# Shaping a nanobody against an archaeal KH domain protein

The surface this nanobody covers combines helices, an exposed β-strand and a glycine-rich loop, with small hydrophobic side chains lying among charged ones. It belongs to a KH domain-containing protein from Archaea. None of these binders has been made or assayed, and all structures and outcomes are computed.

Target sequence: MKAPICNVCLKSDVLCSKCEEKLENGEISELEIEVSRTLKDLSSEYGSLRDSEILHVYDTENVVIIVTAEGDGAKVVGRSGEIVKKVAEEIDKSIRVVERSKDDRDVIKGLLSPAEVQSINTVFSPEGEYKKVVVSDEYEGKINLSEDEFEEIIEEITGTKYELSFE

Starting nanobody: QVQLVESGGGLVQPGGSLRLSCAASGFDFGDYFDNWVRQPPGKGLEWVSGIYEVGGFTTYADSVEGRFTIIRDNDKKMVYLQMTSLKTEDTAVYYCARYDGVPPGGPKYHEGQGTQVTVSS

In silico complex, binder last:
């Protein structure tokens, strides 16, 4: 299992100097460490976790988002959701699992679930380009992620600026 | 009132194909885990397949992998199980089951009435 902290830190209750520096400068969070260690402990029972990669864990107002490498989402969710259910019980928070696909559209759909993405349009301006994600206004207030949370998270994952729009 | 209703079961010969349907109604928006489970004659429940709403991740029991496909249609509020290369050991009552997200304090679980699949020559 790969995670945002090194393998030694993943197996112990202490951080090495490199991982501690990442925590101090905000590259990783306490929740991210806790979730990663919880998944590592569960990997003794659930073999699917042993070859999975956890890329990020985001704490948001309404949900904790676990971002996996492409193809690893099902390995973390488990059969009938049994793995993420145990993680949610341990951290006492709701969980969503999203894969980092090479296609940004897939990541965006995962973050904005249950909303359907109608279109993604490139907007050109004097300051450069950004992408506008259009979602039906029937989903306004029904997405467990705020516009600011979505825009911050997707830029961190993809390196691309996206703006959320309801129409 | 939430409801799951299975359909599409029947009698089929070995090597045949069948598609089960599950109609979901009364559910709010959520991160649903949809599953097919089955109960062979005189046996307990056996998990068959699952699909996670977010990203459409699918999982299969070893006994059905490569033969069965779980499909979700959010617009129609339907979950399907496409079964091919059916064997006599696939004979069971098939249930659609929905797990309501991954909330703290454990899962909320809903299931339908079941649909009978009989694989016999």
């Amino acid at each position: 299992m790969k995670a945002p902290i090194c393998n030694v830190c993943l197996k112990s209750d202490v951080l090495c100097s490199k991982c501690e520096e990442k925590l101090e400068n905000g590259e990783i969070s306490e929740l991210e460490i806790e979730v990663s260690r919880t998944l590592k402990d569960l990997s003794s029972e659930y073999g699917s976790l042993r070859d999975s990669e956890i890329l990020h864990v985001y704490d948001t107002e309404n949900v904790v988002i676990i971002v996996t490498a492409e193809g690893d989402g099902a390995k973390v969710v488990g059969r009938s959701g049994e793995i993420v259910k145990k993680v949610a019980e341990e951290i006492d928070k709701s969980i969503r699992v999203v894969e980092r696909s090479k296609d940004d559209r897939d990541v965006i759909k995962g973050l904005l679930s249950p909303a359907e993405v109608q279109s993604i349009n490139t907007v050109f301006s004097p300051e450069g380009e950004y992408k506008k994600v259009v979602v039906s206004d029937e989903y306004e207030g029904k997405i467990n992620l705020s516009e600011d949370e979505f825009e911050e998270i997707i830029e961190e994952i993809t390196g691309t600026k996206y703006e959320l729009s309801f129409e | 009132q939430v409801q799951l209703v299975e359909s599409g079961g029947g009698l089929v010969q070995p090597g045949g194909s069948l598609r089960l349907s599950c109609a979901a109604s009364g559910f709010d928006f959520g991160d649903y885990f949809d599953n097919w489970v089955r109960q062979p004659p005189g046996k307990g429940l056996e998990w068959v397949s699952g699909i996670y709403e977010v990203g459409g991740f699918t999982t299969y029991a070893d006994s059905v992998e490569g033969r069965f496909t779980i499909i979700r249609d959010n617009d129609k509020k339907m979950v399907y199980l496409q079964m091919t290369s059916l064997k006599t050991e696939d004979t069971a009552v098939y249930y659609c089951a929905r797990y309501d997200g991954v909330p703290p304090g454990g899962p909320k679980y809903h299931e339908g009435q079941g649909t009978q699949v009989t694989v016999s020559s």

Numbering runs sequentially along each chain, without an antibody scheme. Each step makes substitutions in the reference, the best design so far, and is compared with it.

## The first binding loop and its neighbors

What does F29E+E53L do, when binder F29 lies against target P114 and K142, and binder E53 grazes target S113 and P114?

Predicted affinity hardly changes, and the start remains the reference. E29 only brushes P114, and L53 finds no lasting partner, which suggests that these contacts contribute little.

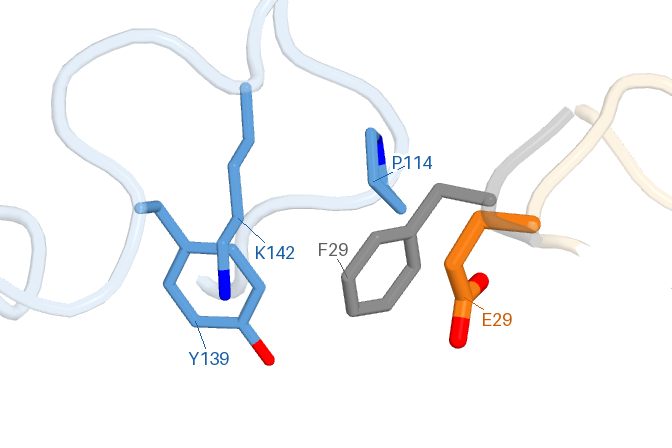
F29E near target P114, Y139 and K142, with the old side chain gray, the new one orange and target residues blue. The close-ups each come from a single predicted structure, whose polar contacts are dashed; the discussion ignores those that don't recur across predictions.

How does F29L+D31Q fare, replacing that same ring along with binder D31, which forms a salt bridge to target R96?

It ranks worse and is dropped. The variant cannot be placed reliably on the target. Losing the charge pair is a plausible cause, though neither substitution is tested alone.

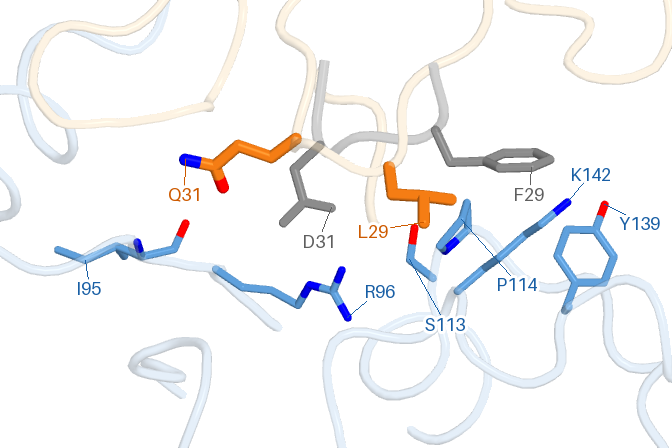
F29L+D31Q laid onto the earlier pose, near target R96, P114 and K142.

What follows from F33V+G101L, where binder F33 rests on target V77, S80 and G81, and binder G101 has no stable contact?

Predicted affinity increases, and both substitutions enter the reference. V33 still meets S80 and G81, while L101 reaches target V84. Covering that hydrophobic helix residue may help, but so may the smaller side chain at 33.

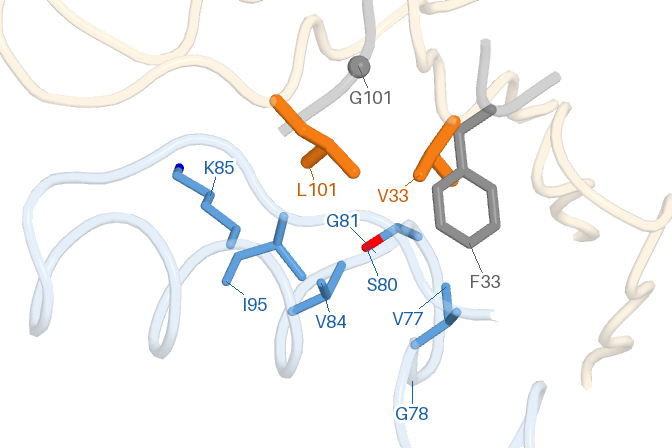
F33V+G101L beside target V77, S80, G81 and V84.

## Along the helices and adjoining loops

What happens with V102F, now that binder V102 only skims target S94?

The ranking is about the same, so valine stays. The ring reaches target V63, S94 and N144, but these added contacts bring no evident benefit here.

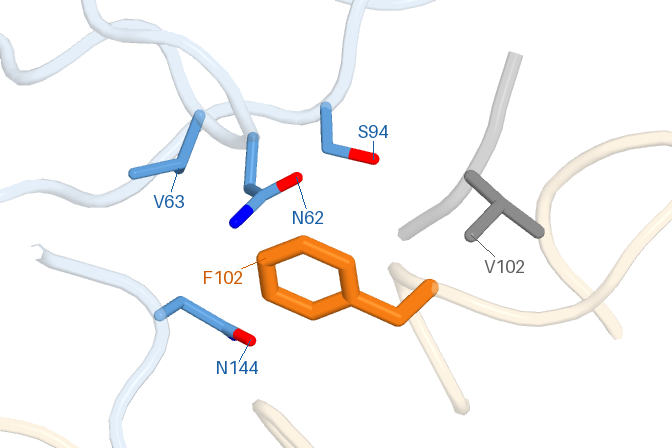
V102F with target V63, S94 and N144.

Does T59I matter, given binder T59's faint contact with target A74 and R79?

It is computed to be neutral and is not kept. Isoleucine sits more fully against target A74, G78 and R79, a patch perhaps too exposed to reward extra hydrophobic surface.

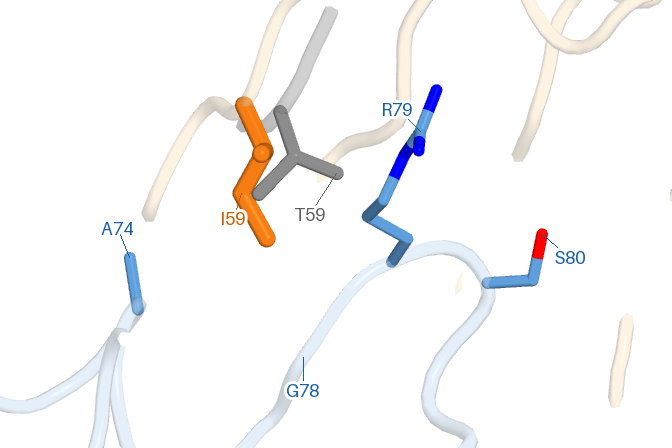
T59I next to target A74, G78 and R79.

What about L101I, at the binder leucine covering target V84?

Predicted affinity holds steady, and leucine remains. Isoleucine also covers V84, so the branching of the side chain seems unimportant.

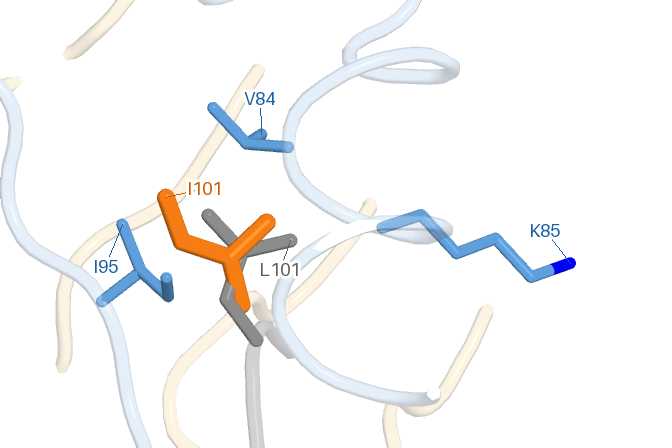
L101I near target V84, K85 and I95.

How does D31F+P103N compare, when binder D31 pairs with target R96 and binder P103 lies on target K93 and S94?

The pair is computed to be unfavorable and is set aside. F31 leans on target I95 and R96 without a salt bridge, and N103 scarcely reaches S94, although binder T59 gains contact with target R79. Either substitution could be responsible.

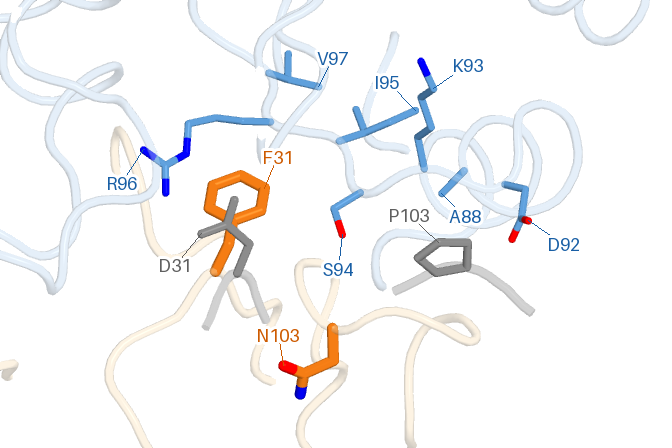
D31F+P103N with target K93, S94, I95 and R96.

What does P103S do alone to the binder proline resting on target K93 and S94?

Predicted affinity decreases, so proline stays. Serine only grazes S94, and binder V33 leaves target S80, though binder N35 and T59 gain hydrogen bonds to the backbone of target S80 and R79, respectively. Proline's packing and rigidity may hold this loop in place, which would also fit the previous step.

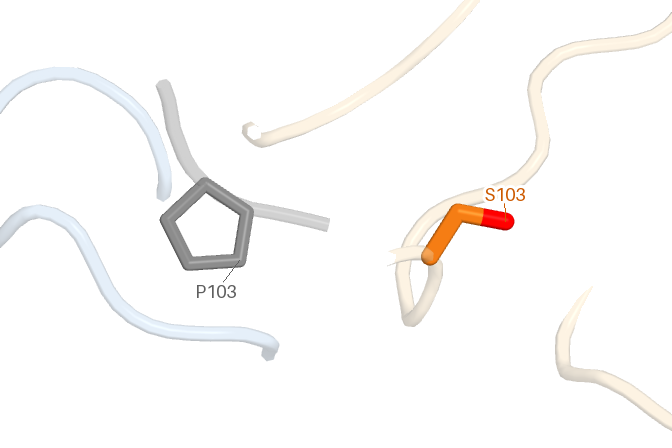
P103S with the old binder laid onto the new pose and no target residue near enough to draw.

What comes of Y99N, where the binder's tyrosine lies against target K85?

The variant ranks better and becomes the reference. N99 keeps touching K85 and hydrogen-bonds both to it and to the backbone of target S80. A compact amide probably suits this polar spot better than a large ring.

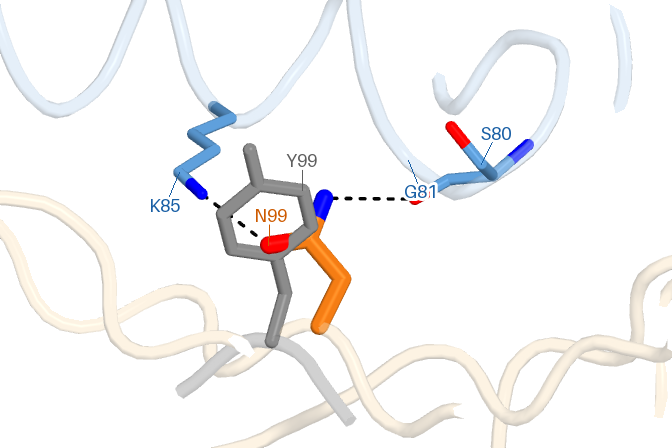
Y99N beside target S80, G81 and K85.

## The exposed strand and its surroundings

What is the effect of Y52V, given that binder Y52 contacts target V77 and V97 and hydrogen-bonds to the V97 backbone?

Predicted affinity decreases sharply, and tyrosine is retained. Valine touches only V77. It is apparently too short to reach the strand, and its side chain cannot form a hydrogen bond.

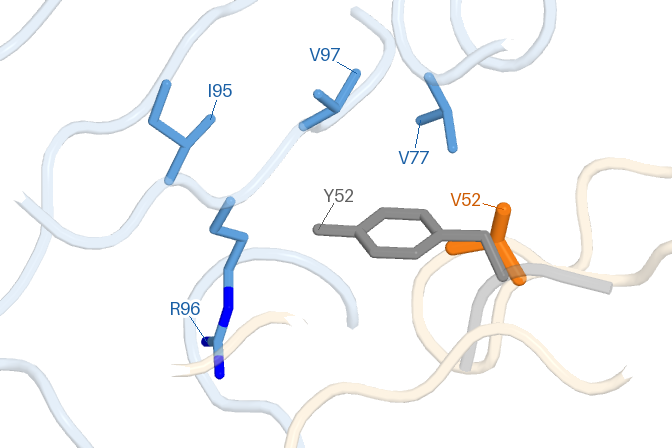
Y52V with target V77, I95, R96 and V97.

How does V54F+N99Y turn out, when binder V54 nestles among target R96, G110 and S113, and binder N99 bonds to target S80 and K85?

It ranks far worse and is discarded. F54 keeps only S113, and Y99 touches S80 and K85 without hydrogen bonds, while binder F57 picks up target V77. Undoing Y99N should explain part of the drop, and its size suggests that bulk at 54 also costs something.

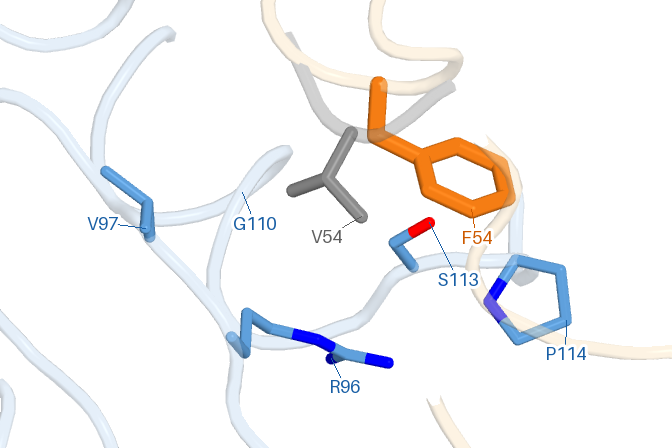
V54F near target R96, G110 and S113.

What does N35Y+Y52Q bring, with binder N35 against target S80 and binder Y52 spanning target V77 and V97?

The result is computed to be strongly unfavorable, and the reference stands. Y35 has no stable partner, and Q52 hydrogen-bonds to the backbone of target I95. The binder shifts, separating its D31 from target R96 and its V54 from target G110. Either substitution might cause this wider disruption.

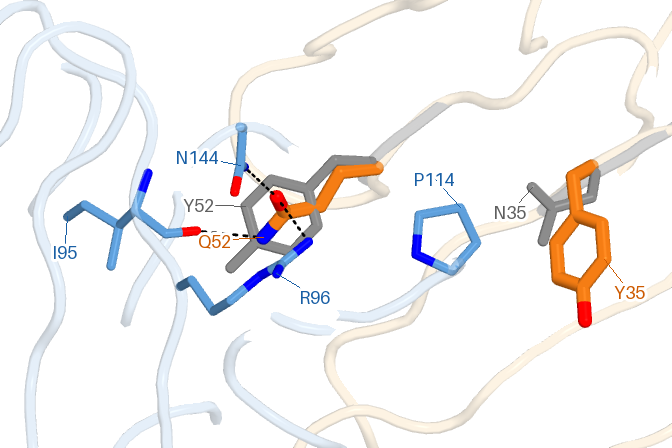
N35Y+Y52Q with the old binder laid onto the new pose, near target I95, R96, P114 and N144.

What does V102F do in the current reference, where binder V102 makes no lasting contact?

This time predicted affinity increases, and F102 is carried forward. The ring lies on target V63, S94 and I95, and the hydrophobic I95 may be what makes it worthwhile. Only Y99N distinguishes this background from the earlier one, so the value of a substitution can depend on its neighbors.

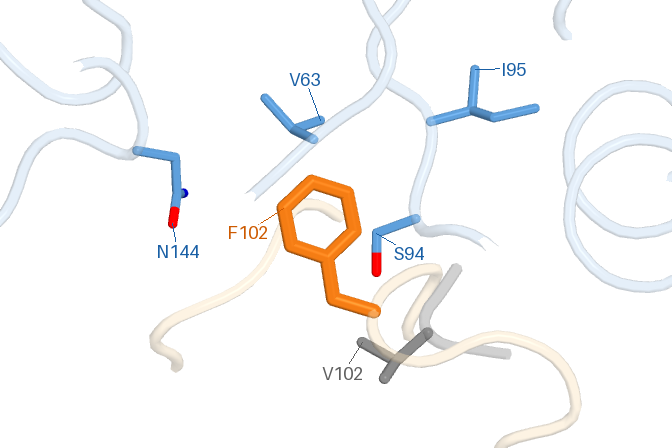
V102F beside target V63, S94 and I95.

Where does F57T+T58D lead, when binder F57 covers target G73, A74, V97, V98 and E99, and binder T58 brushes A74?

The design ranks much worse and is not kept. T57 reaches only A74, and D58 has no steady partner. Binder N35 also loses a hydrogen bond to target S80, and binder F102 leaves target V63. Removing a ring that spans helix and strand is the likeliest cause, though the new charge may contribute.

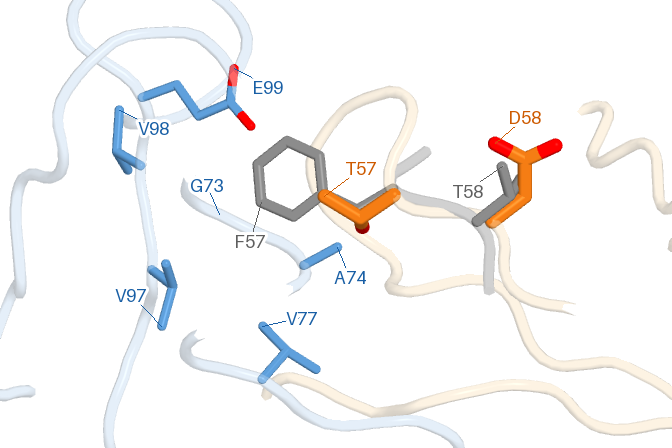
F57T+T58D with target G73, A74, V97, V98 and E99.

What results from V33I+V54F, with binder V33 on target S80 and binder V54 against target R96, G110 and S113?

A large decrease in predicted affinity follows, so both valines stay. I33 still meets S80, but F54 loses G110 and the binder moves. Its F29 gains target P114 and Y139 and its F57 gains target V77, while its E53 loses a hydrogen bond to S113 and its F102 leaves target V63. Both variants containing F54 fare badly, suggesting limited room, although neither isolates it.

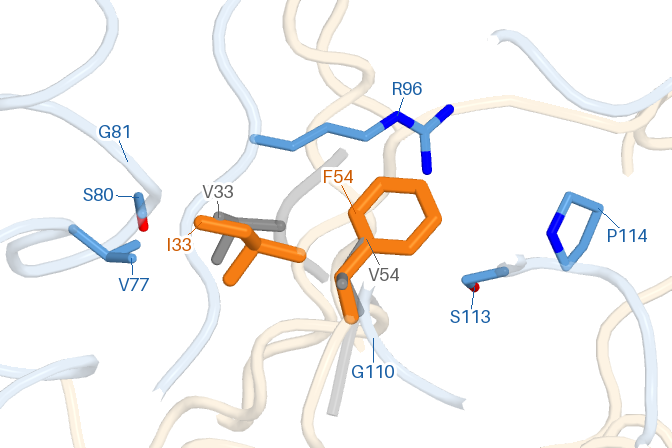
V33I+V54F near target S80, R96, G110 and S113.

How does Y52F+L101H rank, when binder Y52 touches target V77 and bonds to the V97 backbone, and binder L101 covers target V84?

It ranks far worse, leaving the reference unchanged. No dependable pose emerges, so contacts cannot explain the result. Phenylalanine lacks tyrosine's hydrogen-bonding hydroxyl, and histidine is more polar than leucine; either could matter.

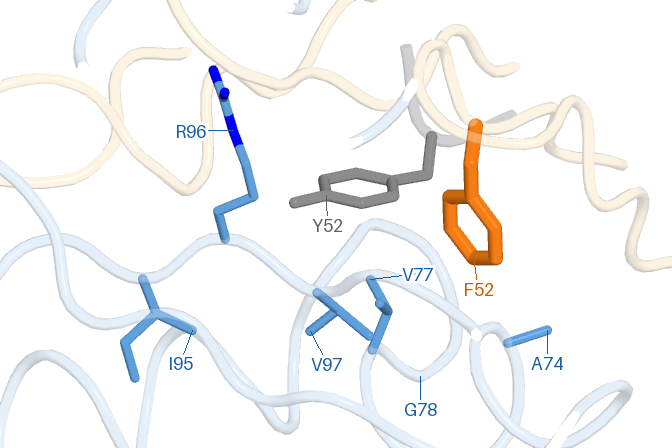
Y52F with target V77, I95, R96 and V97.

What changes with E53S, where the binder's glutamate now hydrogen-bonds to target S113?

It is computed to be favorable and joins the reference. Serine only skims S113, so the local contact does not explain the gain. Elsewhere, binder N99 adds a hydrogen bond to target S80, and binder F102 trades target V63 for A88. The shorter side chain may let the interface settle differently.

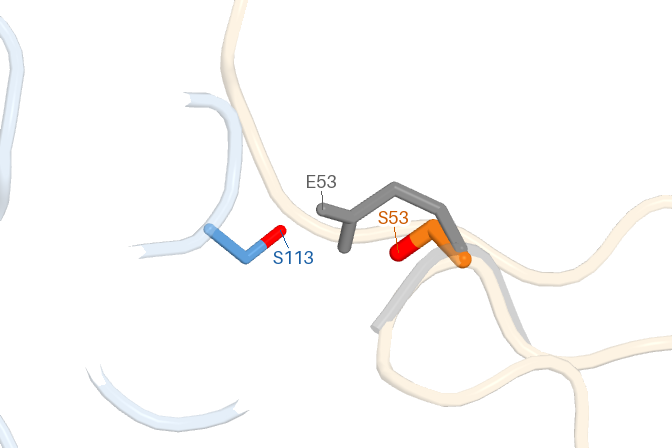
E53S beside target S113.

## The interface as a whole

The best design carries F33V+E53S+Y99N+G101L+V102F. It ranks far better than the start, and its interface is predicted with confidence.

Final nanobody: QVQLVESGGGLVQPGGSLRLSCAASGFDFGDYVDNWVRQPPGKGLEWVSGIYSVGGFTTYADSVEGRFTIIRDNDKKMVYLQMTSLKTEDTAVYYCARNDLFPPGGPKYHEGQGTQVTVSS

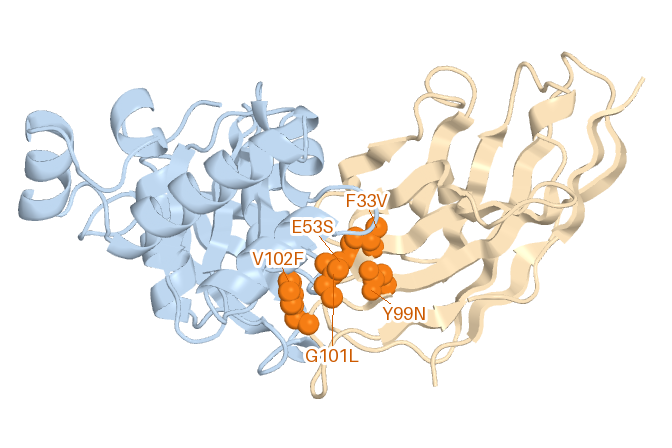
The final complex, with the target pale blue, the binder pale orange and side chains that differ from the start as orange spheres.

What does this target want from a binder?

Along the strand, the predictions favor a tyrosine at binder position 52 to bond with the backbone of target V97. With support only from paired substitutions, they also favor an aromatic ring at 57, a compact hydrophobic residue at 54 and an acidic residue at 31 facing target R96.

Around target S80 and K85, they favor a small hydrogen-bonding side chain at binder 99, alongside the retained V33 and N35. Toward target V84, A88 and I95, they favor leucine or isoleucine at binder 101, phenylalanine at 102 once N99 is present, and proline at 103. Serine is preferred to glutamate at 53.

The predictions argue against shortening binder Y52 or F57, enlarging V54, neutralizing D31 or exchanging P103 for a small polar residue. Extra contact alone, as at position 59, need not increase predicted affinity.